A phenylalanine on a surface loop, with a tryptophan two residues along, was the landmark of the site targeted on human group IID secretory phospholipase A2. Variants of an 85-residue, three-helix minibinder were compared against this site. All structures and changes in binding were computational predictions, not experimental observations.

Target sequence: GILNLNKMVKQVTGKMPILSYWPYGCHCGLGGRGQPKDATDWCCQTHDCCYDHLKTQGCSIYKDYYRYNFSQGNIHCSDKGSWCEQQLCACDKEVAFCLKRNLDTYQKRLRFYWRPHCRGQTPGC

Starting binder sequence: SEEENTNIIADSYVNQILRLIEKQGESAAQDLREIVNEAMPESEAELEEVEEAAEADPENEEIQEELKDVRRYHLFIKKLKKKIN

In the starting complex, binder residues I9, A10, Y13, R72 and F76 surrounded that phenylalanine, target F112. Each step was made on the working design, the best variant up to that point.

## Step 1: S12->E, Q64->E, Y73->F

With S12->E, Q64->E and Y73->F, predicted affinity for the target was maintained. Binder positions 12 and 64 had no lasting target contact before or after. On helix 3, F73 kept the packing against target L19 and R111 but, lacking a hydroxyl, lost the hydrogen bond to the L19 backbone. That bond may have contributed little, or changes elsewhere may have offset its loss. The substitutions were not kept.

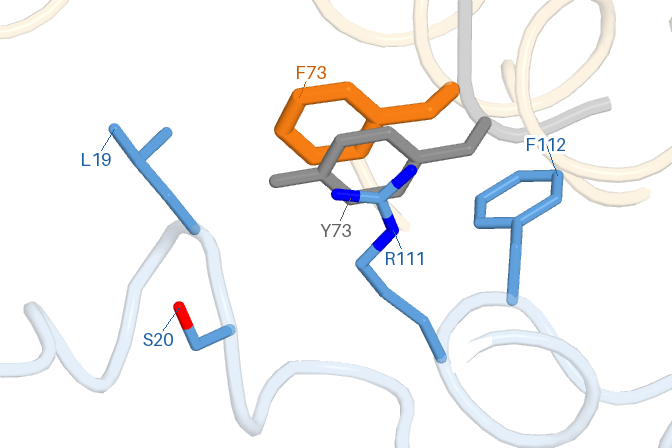
Y73->F, with the old side chain in gray, the new one in orange, and target L19, S20, R111 and F112 in blue. In every panel, a dashed line is a polar contact in that particular model; the discussion ignores those that don't recur across predictions.

## Step 2: Y73->W

Following Y73->W, the binder was predicted to bind about as tightly as the working design. The larger ring still lay against target L19 and R111 and also reached S20, but gave up the backbone hydrogen bond. Extra aromatic surface brought no evident benefit, and tyrosine stayed.

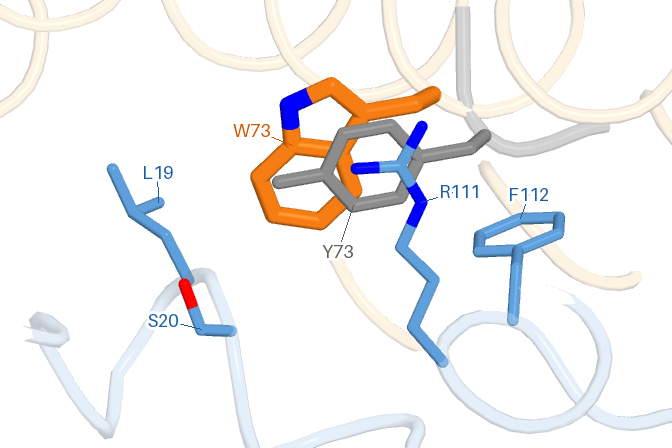
Y73->W beside target L19, S20, R111 and F112.

## Step 3: I9->E

When I9->E was introduced, modelled binding was weakened. On helix 1, I9 had packed against target F112, W114 and P116. The variant could not be placed reliably on the target, so its contacts were unknown, but burying a carboxylate against this nonpolar patch would probably be costly. Isoleucine was retained.

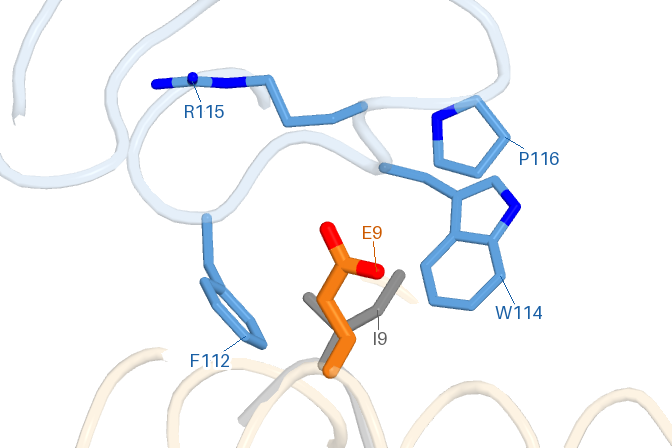
I9->E with target F112, W114, R115 and P116.

## Step 4: I77->W

With I77->W, computed affinity held steady. I77 on helix 3 had touched target L19, and tryptophan extended this to I18. Other contacts came and went, with binder I17 losing its own contact with I18, so the larger residue may simply have redistributed the packing. It was not carried forward.

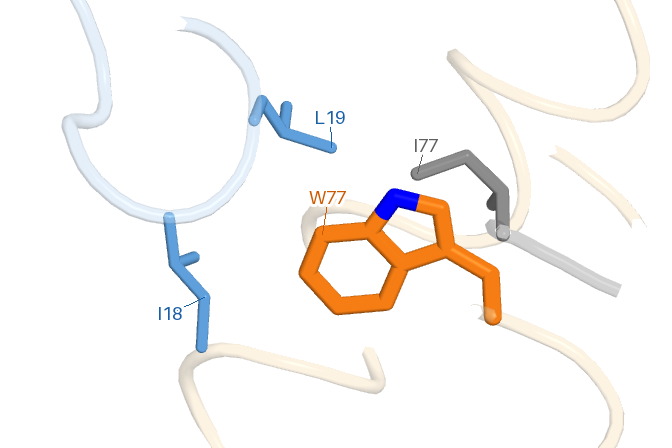
I77->W beside target I18 and L19.

## Step 5: R72->K

After R72->K, the binder was expected to hold the target about as tightly as before. Both side chains rested on target F112 from helix 3, suggesting that a long, positively charged residue sufficed without the guanidinium group. The working design was unchanged.

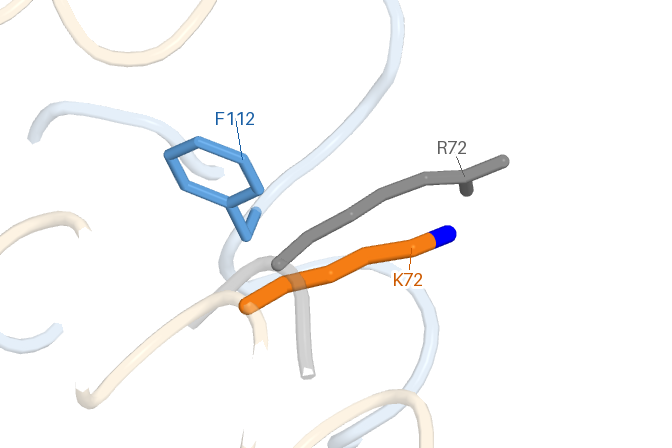
R72->K beside target F112.

## Step 6: Y13->Q, E46->Q, V70->E

Introducing Y13->Q, E46->Q and V70->E left predicted binding essentially unchanged. On helix 1, Q13 kept the contact with target P23 but exchanged F112 packing and a hydrogen bond to R115 for packing and a hydrogen bond with W22. Neutralizing E46 on helix 2 removed salt bridges to target K108 and R111, while E70 on helix 3 formed one with R111, which valine had only grazed. Gains and losses may have cancelled, and none of the substitutions was kept.

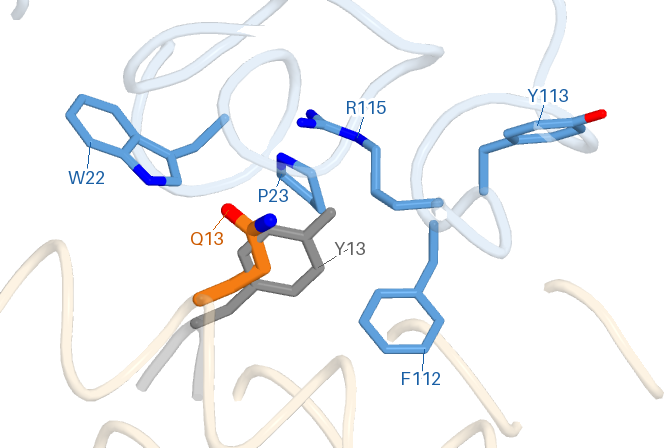
Y13->Q among target W22, P23, F112, Y113 and R115.

## Step 7: I9->F, Q16->N, L32->V

With I9->F, Q16->N and L32->V, modelled affinity was maintained. F9 covered target F112 and W114 and touched R115 in place of P116, consistent with a position that accepted nonpolar residues more readily than glutamate. The shorter N16 stayed against target L30 but lost the hydrogen bond to W22, and V32 on helix 2 preserved the contact with target I18. The set was not adopted.

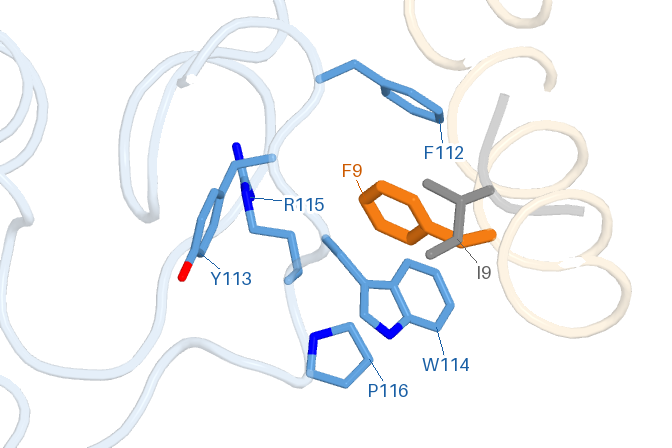
I9->F beside the target segment from F112 to P116.

## Step 8: Y73->Q

Following Y73->Q, the binder was predicted to bind far more tightly, and the variant became the working design. Glutamine still packed against target L19, added F112, and hydrogen-bonded to R111 instead of the L19 backbone.

The binder also shifted on the target. Its I17, Q24 and S27 gained contacts with target L30, Y62 and Y65, respectively, while its N5 left W114, I9 left P116 and I17 left I18. Since tyrosine, phenylalanine and tryptophan had performed alike, replacing a rigid ring with a slimmer, flexible polar side chain plausibly allowed a better fit across the interface.

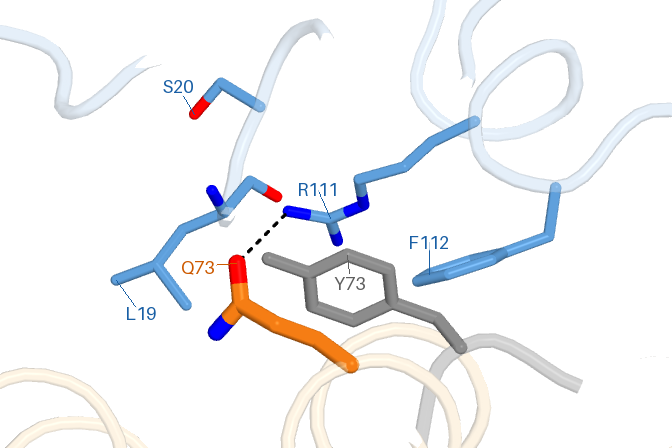
Y73->Q beside target L19, S20, R111 and F112.

## Step 9: I35->M

When I35->M was introduced, computed binding weakened. In the shifted complex, I35 on helix 2 sat among target I2, L3, N6 and I18. Methionine kept I2 and N6 and reached W22, but lost L3 and I18. The compact, branched isoleucine apparently filled this space better than a longer, flexible chain, and it was retained.

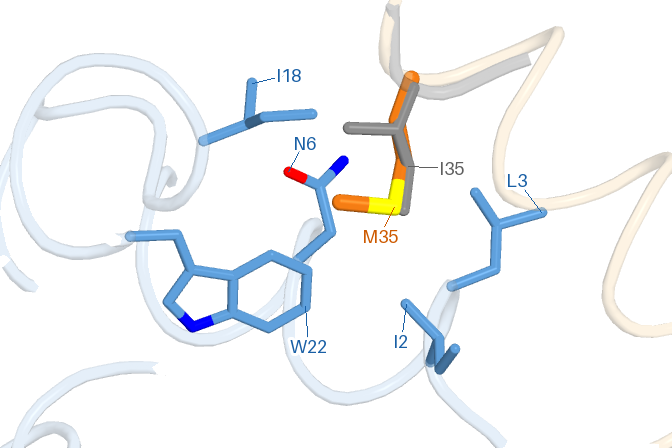
I35->M among target I2, L3, N6, I18 and W22.

## Step 10: S12->A, S27->E, I35->L

With S12->A, S27->E and I35->L, predicted affinity fell sharply. A12 lost the contact that serine had by then made with target W114, and E27 on helix 2 lost the hydrogen bond to target Y65. L35 only brushed target L3 and N6 and no longer met I2 or I18. This again suggested that shape mattered at position 35, although the decline could not be assigned to any one substitution. All were discarded.

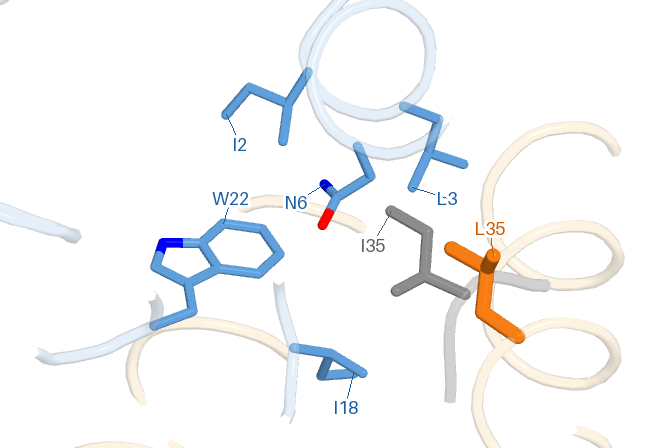
I35->L with target I2, L3, N6, I18 and W22.

## Step 11: A10->V

Following A10->V, the binder was expected to bind more tightly. In the working design, A10 on helix 1 no longer made persistent contact with the target, whereas valine reached F112. Binder Y13 also gained a hydrogen bond to the target P23 backbone and packing against Y113, although Q73 lost its F112 contact. The added methyl groups probably filled a gap beside the phenyl ring, and V10 was carried forward.

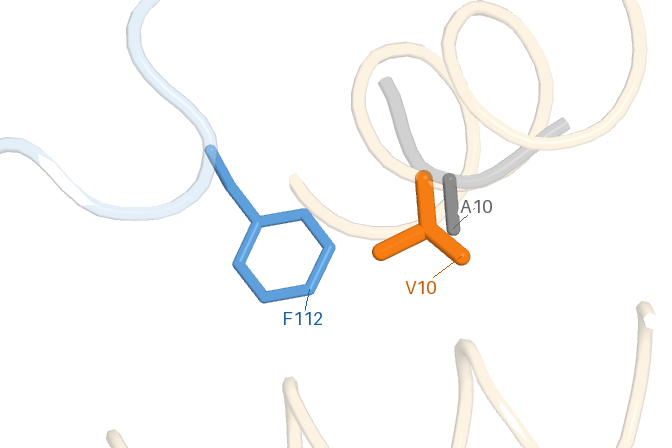
A10->V beside target F112.

## Step 12: N5->M, S43->L, I77->L

Introducing N5->M, S43->L and I77->L slightly improved modelled binding, and all three entered the working design. L43 on helix 2 packed against target L19, which serine had scarcely reached. L77 met target I18 and L19 as isoleucine had, and position 5 stayed without a stable contact. Better nonpolar coverage of L19 was a plausible cause, but S43->L was not tested alone, and helix 1 also gained contacts with target W22.

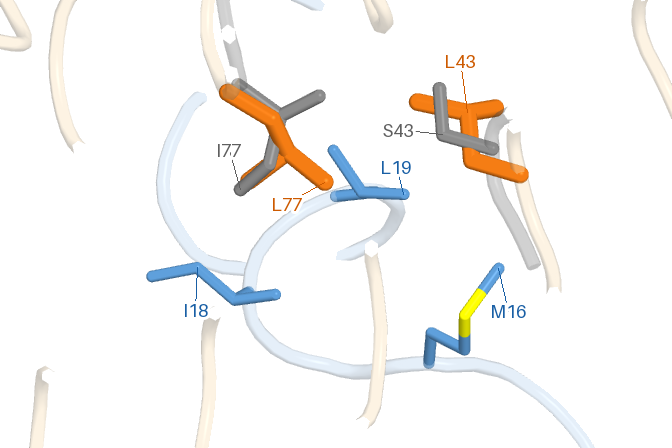
I77->L and S43->L near target M16, I18 and L19.

## Step 13: L20->V, S27->F, A39->F

With L20->V, S27->F and A39->F, computed affinity worsened. On helix 1, L20 had spanned target W22, L30 and Y62, while valine reached only L30. Both phenylalanines replaced marginal contacts on helix 2, with F27 lying against target K63 and F39 against N6, K10, M16, P17 and I18. However, binder E42 lost its salt bridge to target K10, and L77 lost I18. The new packing apparently failed to repay these losses, though the individual effects were unresolved. The set was dropped.

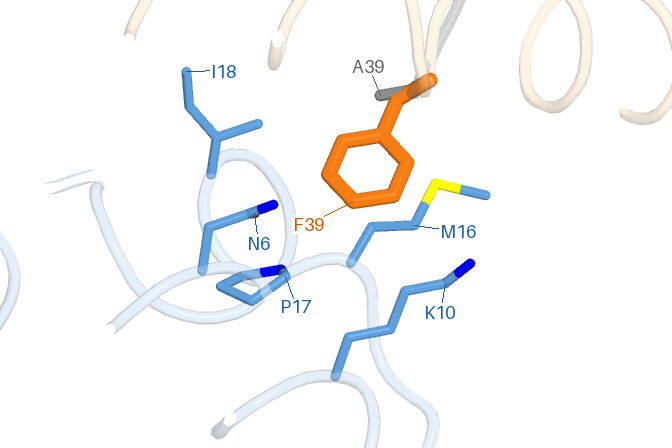
A39->F among target N6, K10, M16, P17 and I18.

## Step 14: S27->W

After S27->W, the binder was predicted to bind about as tightly as the working design. Serine had by then only skimmed target Y62, K63 and Y65, whereas tryptophan lay against K63 and hydrogen-bonded to the Y62 backbone. Possibly offsetting this, binder D31 lost its hydrogen bonds to the backbone of target I2 and L3, and E38 its salt bridge to K10. Serine was retained.

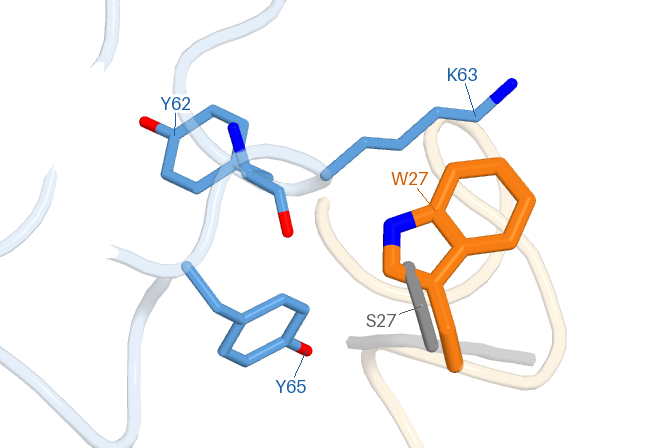
S27->W beside target Y62, K63 and Y65.

## Step 15: Q24->H, A28->V, K83->Q

When Q24->H, A28->V and K83->Q were introduced, predicted binding was essentially unchanged. H24 on helix 1 kept the contact with target Y62 and added a backbone hydrogen bond with K63. V28 on helix 2 also met Y62, where alanine had only grazed target I2, and position 83 remained off the interface. Binder D31 again lost its bonds to the target backbone, perhaps cancelling the gains. The substitutions were not kept.

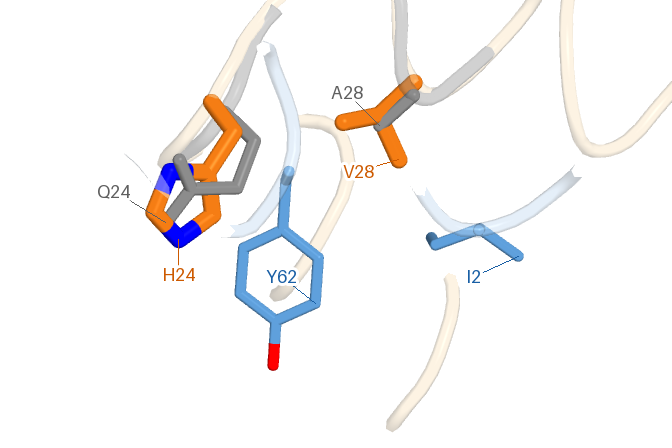
Q24->H and A28->V near target I2 and Y62.

## The resulting design

The best design overall came from step 12. It carried N5->M, A10->V, S43->L, Y73->Q and I77->L, and its predicted binding was far better than that of the start.

Final binder sequence: SEEEMTNIIVDSYVNQILRLIEKQGESAAQDLREIVNEAMPELEAELEEVEEAAEADPENEEIQEELKDVRRQHLFLKKLKKKIN

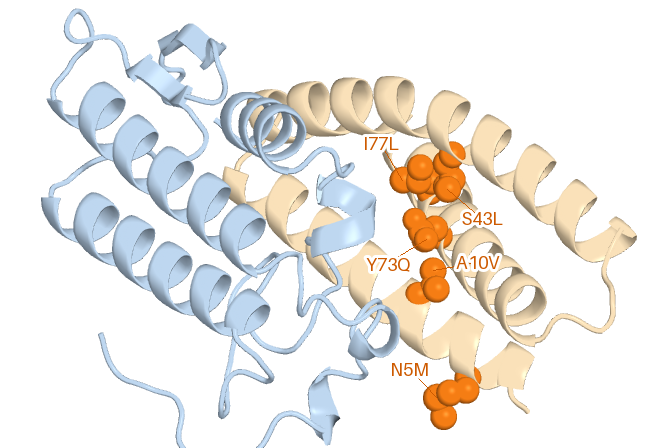
The final complex, with the target in pale blue, the binder in pale orange and side chains that differ from the start as orange spheres.

## What the predictions favored

The predictions favored nonpolar packing around target F112 and W114, with isoleucine or a comparable hydrophobe at binder position 9 and valine rather than alanine at 10. Y13, F76 and a long basic residue at 72 completed the cover of F112. Elsewhere, they favored isoleucine at 35 against target I2, L3, N6 and I18 and, on evidence from combined substitutions, leucine at 20 across W22, L30 and Y62 and hydrophobes at 43 and 77 over L19. The strongest gain came from glutamine in place of an aromatic residue at 73.

Polar contacts bordered this packing, with binder Q16 bonded to target W22, D31 to the I2 and L3 backbone, E38 and E42 to K10, and D69 to R111. The predictions argued against glutamate at 9 and methionine at 35 and, less conclusively, against leucine at 35 or a shorter residue at 20. Large aromatics at 27, 39 and 77 added local contacts while others were lost, and no variant carrying them improved predicted binding.